# Mutations in a nanobody designed against the rhodanese domain of dual specificity protein phosphatase 6

The target is the rhodanese domain of human dual specificity protein phosphatase 6.

Target sequence: GNERLLLMDCRPQELYESSHIESAINVAIPGIMLRRLQKGNLPVRALFTRGEDRDRFTRRCGTDTVVLYDESSSDWNENTGGESVLGLLLKKLKDEGCRAFYLEGGFSKFQAEFSLHCE

Starting nanobody, numbered sequentially rather than by an antibody scheme: QVQLVESGGGLVQAGGSLRLSCAASGRDFIIILMAWFRRAPGKEREFVAAIRWSTGRTYYTDSVKGRFTISRDHAKNTVSLQMNSLRPEDTAVYYCAALFLDPLDPKILPSWGQGTRVTVSA

Backbone model:
Amino acid sequence: GNERLLLMDCRPQELYESSHIESAINVAIPGIMLRRLQKGNLPVRALFTRGEDRDRFTRRCGTDTVVLYDESSSDWNENTGGESVLGLLLKKLKDEGCRAFYLEGGFSKFQAEFSLHCE
Amino acid sequence: QVQLVESGGGLVQAGGSLRLSCAASGRDFIIILMAWFRRAPGKEREFVAAIRWSTGRTYYTDSVKGRFTISRDHAKNTVSLQMNSLRPEDTAVYYCAALFLDPLDPKILPSWGQGTRVTVSA
Repeated sequence: GNERLLLMDCRPQELYESSHIESAINVAIPGIMLRRLQKGNLPVRALFTRGEDRDRFTRRCGTDTVVLYDESSSDWNENTGGESVLGLLLKKLKDEGCRAFYLEGGFSKFQAEFSLHCE
Repeated sequence: QVQLVESGGGLVQAGGSLRLSCAASGRDFIIILMAWFRRAPGKEREFVAAIRWSTGRTYYTDSVKGRFTISRDHAKNTVSLQMNSLRPEDTAVYYCAALFLDPLDPKILPSWGQGTRVTVSA
């Protein structure tokens, strides 16, 4: 069928506002919430600071494909995932029933090759 | 693994036209974006044009805007680049690139074709 993508930028808000992939929504994780996320006590929807983004995620996460990126992360897999912010989010999204993928090399690699697709 | 195969390159006089094509093939993939890059002799590879697969939104580098048109064929998983009003500075090897989803691998990275040569003579 027709594949719809929900791009999620998990970098700090300052970096997201400076530049991000077109149409991405920001999900910045404060350090104080990281332990709660690691323990599985915090749903992904609780991580959004803007209500509009949380509502968009909630409506679409079960039907759309979620694509995550951070600043520059490389190679993740289930055997080594879960130690990084990106890995924890990927695992949490999958546990909540979302199809989740990530961009190899993050925003840095994407911007270097596709800068015209950033806003 | 997705394979990208370019075609349509060749020798053409300045002011002429060429149409490049790139077909994506493989198992169980979904295309996110397809793009064309080019590398002139002695220069780094540079972005030319891209199309987001689901929406059809297009992007062009400034030097080709108005002269080149990127288009897609959903049924054939093919992207094309119509190149009009060609100039000698358009001479390069043109590479097809794609970002795609593989349901067995959460990692997204571009796939690249082997390239097709375009030579524009004065």

All structures and outcomes described here come from computational prediction, not from measurement.

## Mutant 1

Following mutation of F to S at position 29, L to E at 33, P to E at 103 and D to R at 105, the binder is predicted to bind far less tightly than the starting design, which is the initial baseline. Binder L33, in CDR1, originally rests against target F114 and H117, whereas the other three residues make little or no contact. A charge beside these rings may be costly, but the mutant has no reliable pose in which to check this.

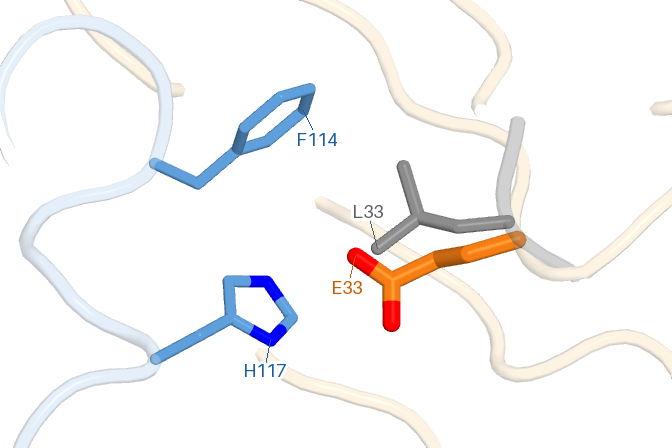
L to E at binder position 33 near target F114 and H117, with the old side chain gray, the new one orange and target residues blue. In every panel, a dashed line is a polar contact in that particular model; the discussion ignores those that don't recur across predictions.

## Mutant 2

Within the binder, changing I to N at position 30, I to L at 32 and D to A at 105 greatly decreases predicted affinity. In the baseline, CDR1 residues I30 and I32 lie against target E3 and L5, respectively. The mutant cannot be placed with confidence, so the loss remains unexplained.

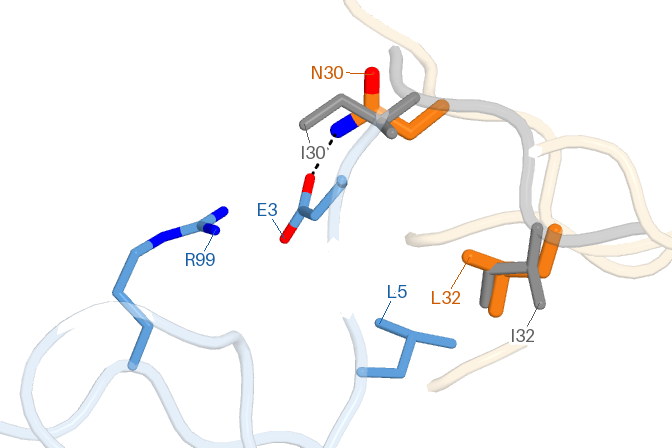
I to N at binder position 30 and I to L at 32, with target E3, L5 and R99.

## Mutant 3

The computed effect of L to E at position 33 and P to E at 103 is strongly detrimental. This half of mutant 1 is enough to leave the binding mode uncertain. Losing leucine's nonpolar contact with target F114 is one possible cause, and losing proline's restraint on CDR3 is another.

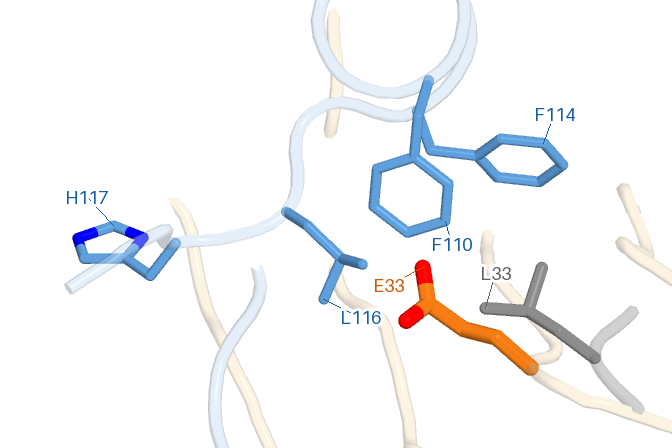
L to E at binder position 33, with target F110, F114, L116 and H117.

## Mutant 4

When F to S at position 29, R to K at 57 and I to V at 108 are introduced, predicted affinity roughly holds. Binder position 29 still has no stable contact, and K57 in CDR2 preserves the salt bridge to target E22. In CDR3, the shorter V108 gives up target V67 but keeps the backbone hydrogen bonds to target Y102 and E104. The starting design remains the baseline.

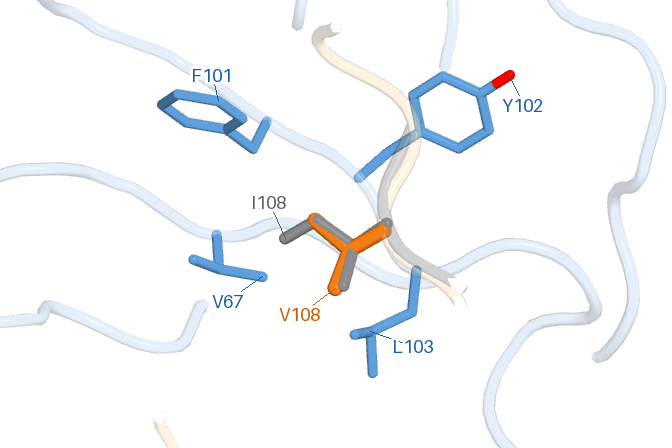
I to V at binder position 108, with target V67, F101, Y102 and L103.

## Mutant 5

Here Y to N at position 59 and L to W at 99 are examined. Modelled binding is sharply diminished. Baseline Y59, in CDR2, hydrogen-bonds to target E22 and leans on H117, while binder L99 only grazes target F110. Asparagine may be too short to span both partners, or tryptophan may crowd the interface, but no dependable pose emerges to decide between them.

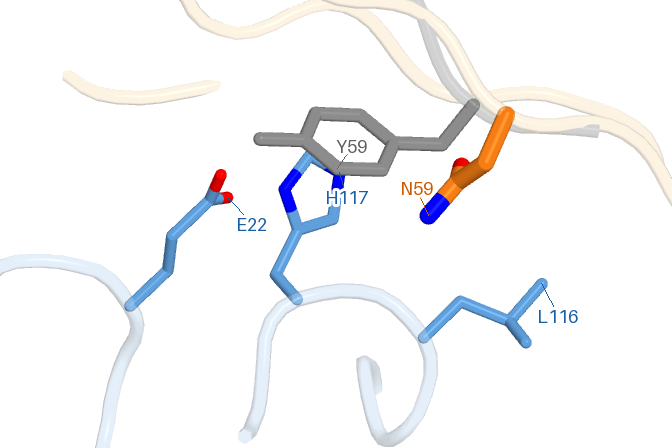
Y to N at binder position 59, with target E22, L116 and H117.

## Mutant 6

The binder with R to T at position 52 and P to I at 103 is expected to bind far less avidly than the baseline. Binder R52, in CDR2, donates a hydrogen bond to the backbone of target E22, which a short threonine probably cannot reach. The complex is poorly defined, and neither mutation can be blamed alone.

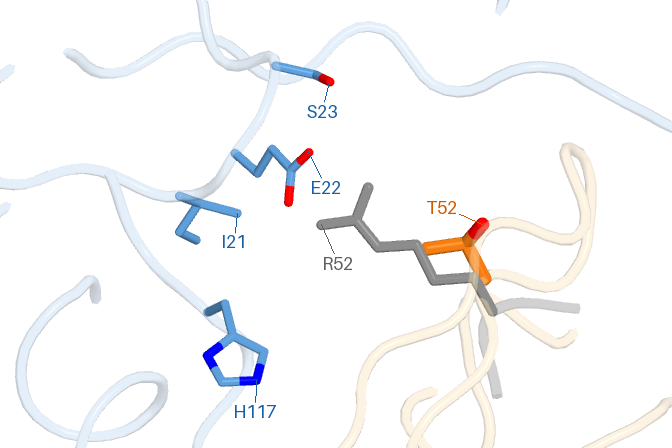
R to T at binder position 52, with target I21, E22, S23 and H117.

## Mutant 7

Following mutation of I to N at position 30, R to K at 57 and P to E at 103, the binder is predicted to bind more tightly. Binder N30 stays against target E3 and adds a hydrogen bond to the backbone of target G1. Binder E103 forms a salt bridge with target R99, where proline only brushed target F101, and binder K57 still pairs with target E22.

The new polar contacts plausibly explain the gain, although N30 and E103 each appear in much poorer combinations above. All three mutations enter the baseline.

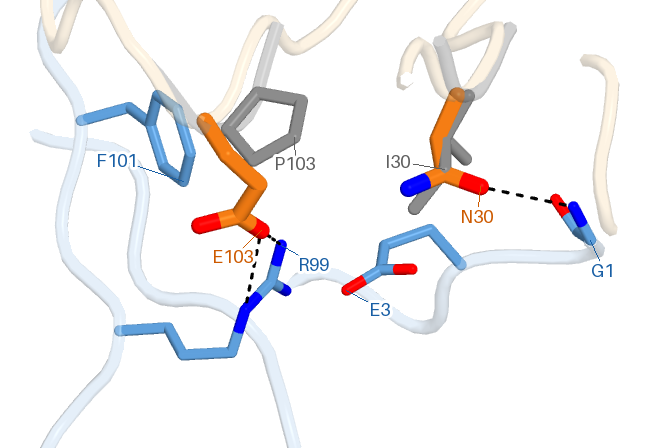
I to N at binder position 30 and P to E at 103, with target G1, E3, R99 and F101.

## Mutant 8

Within the new baseline, changing L to E at position 33 and L to P at 109 decreases predicted affinity. The binder docks differently: residue 33 leaves target F114 and H117 to lie against target P30 and hydrogen-bond to the backbone of G31 and I32. Binder residue 109 loses its contact with target E104. The shift may reflect a carboxylate's need for polar partners, and the pair is not kept.

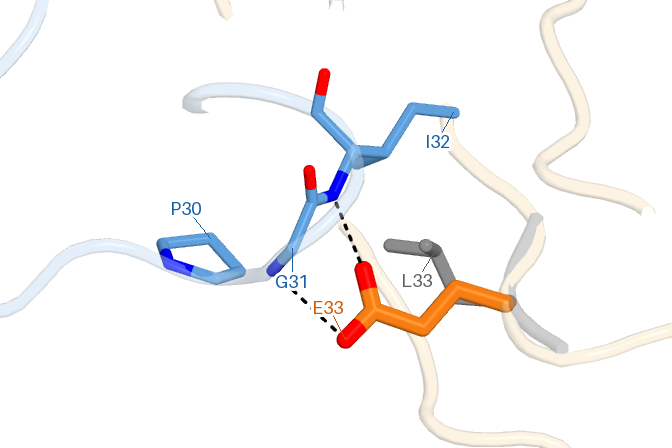
L to E at binder position 33, with the old binder overlaid on the new pose beside target P30, G31 and I32.

## Mutant 9

When I to L at position 32, P to G at 106, I to V at 108 and L to G at 109 are introduced, computed affinity stays about level. Binder L32 still meets target L5. The trimmed CDR3 loses packing against target F101, Y102 and E104, yet binder G106 and V108 retain their backbone hydrogen bonds. This suggests that main-chain pairing does much of this segment's work. The baseline is unchanged.

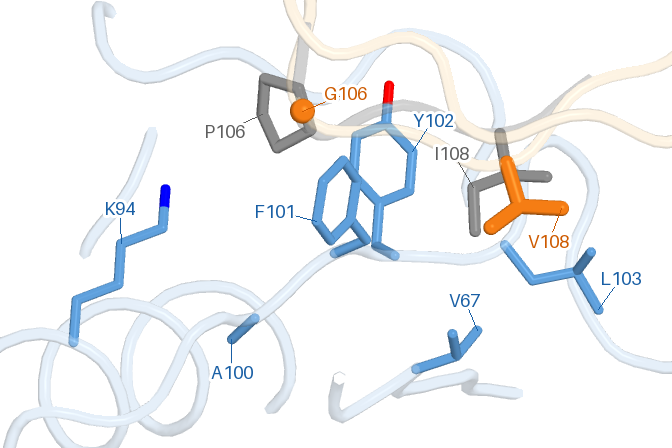
I to V at binder position 108 and P to G at 106, with target V67, F101, Y102 and L103.

## Mutant 10

Here I to L at position 32, L to E at 33 and I to V at 108 are examined. Predicted binding is greatly diminished. Binder E33 trades target F114 and H117 for a hydrogen bond to S115, and binder F47 and Y59 both part from target L116. Because L32 and V108 are tolerated in mutant 9, the glutamate is the likeliest cause, though it is not isolated.

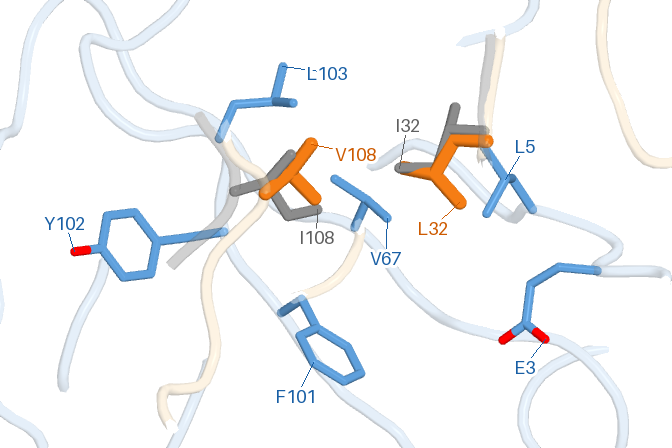
I to V at binder position 108 and I to L at 32, with target E3, L5, V67 and F101 to L103.

## Mutant 11

The binder with N to D at position 30 and P to L at 106 is expected to bind far less avidly than the baseline. Aspartate would put a negative charge beside target E3, and leucine might crowd the backbone pairing with target Y102. Both ideas rest on the baseline structure, since the mutant yields no trustworthy complex.

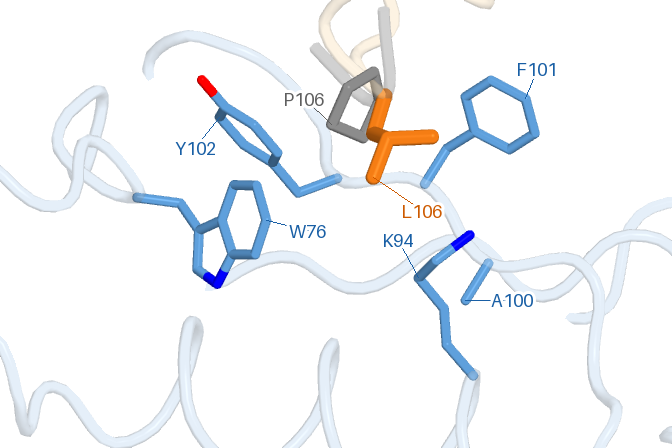
P to L at binder position 106, with target W76, K94 and A100 to Y102.

## Mutant 12

Following mutation of F to S at position 29, L to E at 33 and P to G at 106, the binder is predicted to bind about as tightly as the baseline. Binder E33 now stays against target H117 and hydrogen-bonds to it, perhaps offsetting the lost contact with F114. Binder G106 keeps the backbone bond to target Y102, and position 29 remains uninvolved. Nothing is carried forward.

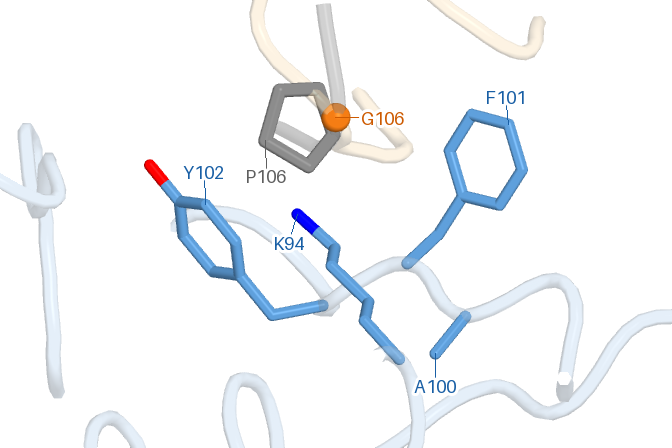
P to G at binder position 106, with target K94, A100, F101 and Y102.

## Mutant 13

Within the binder, changing L to A at position 33, K to R at 57, L to Y at 101 and P to F at 110 greatly decreases predicted affinity. Baseline L101 fits among target residues including E3 and F101, and binder P110 skims target K109 and E113. Aromatic rings may be too bulky there, while alanine offers target F114 and H117 less surface. Without a credible pose, these possibilities stay open.

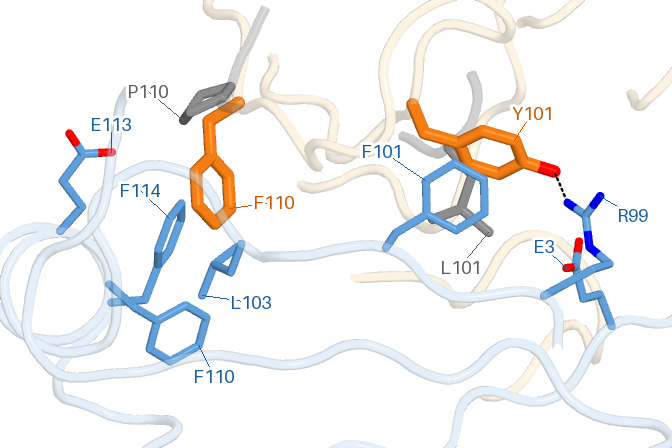
L to Y at binder position 101 and P to F at 110, with target E3, F101, F110, E113 and F114.

## Mutant 14

The computed effect of D to T at position 28, W to M at 53, P to G at 106 and P to L at 110 is detrimental. Binder L110 reaches target F114, binder M53 gains a backbone hydrogen bond to target N2, and binder G106 stays paired with target Y102. Binder T28 makes no lasting contact. Elsewhere, binder Y59 loses target L116 and binder I108 loses target F101. These mixed changes do not clearly explain the decline.

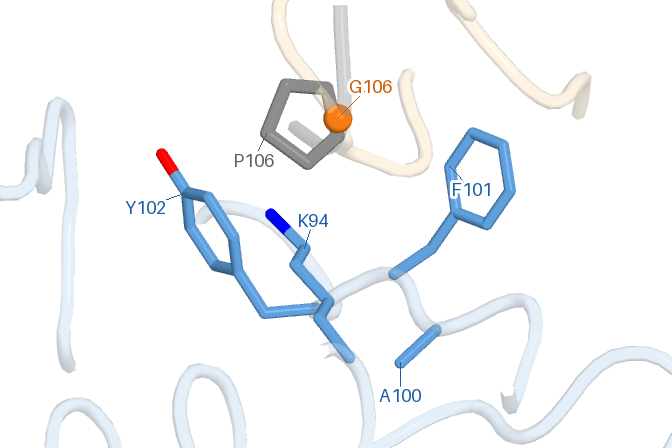
P to G at binder position 106, beside target K94 and A100 to Y102.

## Mutant 15

When I to L at position 32, D to R at 105, P to G at 106 and P to L at 110 are introduced, predicted affinity rises sharply. Binder L32 touches target E3 as well as L5, binder L110 adds nonpolar contact with target F114, and binder K107 gains a salt bridge to target E104. Binder G106 keeps its backbone bond, while R105 has no stable partner.

The contacts made by L110 and K107 also occur in mutant 14, so they cannot alone account for the gain. The charge reversal at 105 may help indirectly, but it is never tested singly. All four mutations enter the baseline.

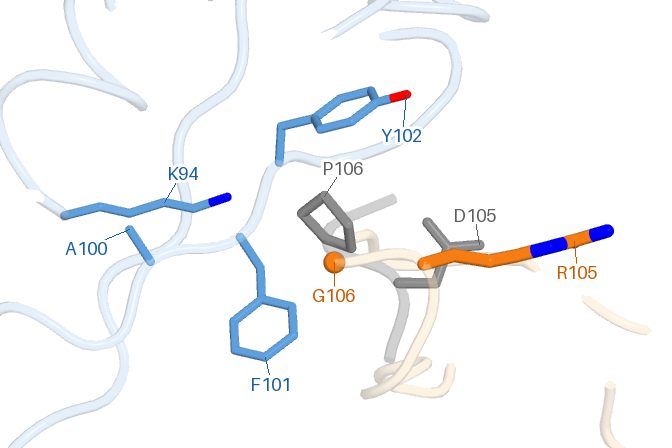
P to G at binder position 106 and D to R at 105, with target K94, A100, F101 and Y102.

## Mutant 16

Here L to E at position 33 and L to P at 109 are examined on the updated baseline. Predicted binding is enhanced. Binder E33 gives up target F114 but hydrogen-bonds to H117, and binder L99 now contacts that phenylalanine. Binder P109 only brushes target E104.

The same pair is unfavorable in mutant 8. Possibly the remodelled CDR3, with L110 covering target F114, frees position 33 for a polar role. Both mutations are kept.

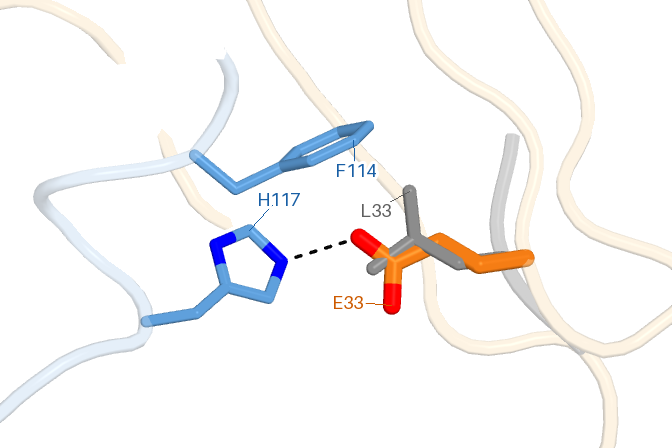
L to E at binder position 33, with target F114 and H117.

## The resulting design

Mutant 16 is the best design overall, and is predicted to bind far more tightly than the starting nanobody.

Final sequence: QVQLVESGGGLVQAGGSLRLSCAASGRDFNILEMAWFRRAPGKEREFVAAIRWSTGKTYYTDSVKGRFTISRDHAKNTVSLQMNSLRPEDTAVYYCAALFLDELRGKIPLSWGQGTRVTVSA

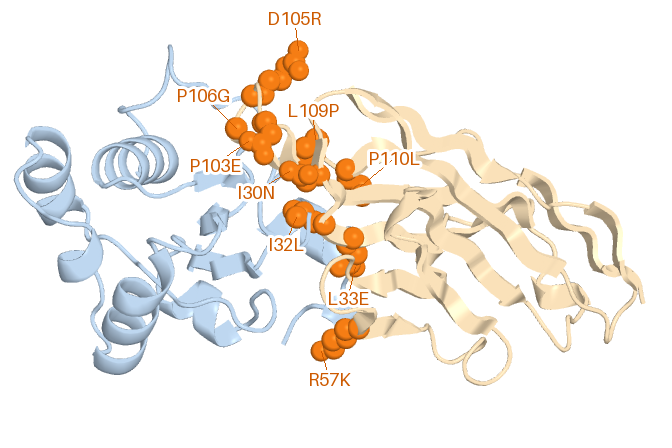
The final complex, with the target pale blue, the binder pale orange and side chains that differ from the start as orange spheres.

## What the target wants from a binder

The predictions favor a CDR3 whose backbone, at positions 106 and 108, pairs with target Y102 and E104. Glycine or proline suits 106, and isoleucine or valine suits 108. Leucines at binder positions 32, 99, 101 and 110 cover target L5, F101, F110 and F114, while framework F37 and F47 extend the contact over target F114 and L116.

Complementary charges surround this core in the best design. Binder R52 and K57 engage target E22, assisted by a hydrogen bond from binder Y59. Binder E103, K107 and R45 pair with target R99, E104 and E113, respectively.

Binder position 33 depends on its context. Leucine serves against target F114 and H117, whereas glutamate is tolerated or favored only in models where it hydrogen-bonds to H117, both of which carry binder G106.

The predictions disfavor combinations that shorten binder R52 or Y59, place large aromatics at 99, 101 or 110, or join aspartate at 30 with leucine at 106. These mutations were all tested in groups, so the cautions apply most firmly to those combinations.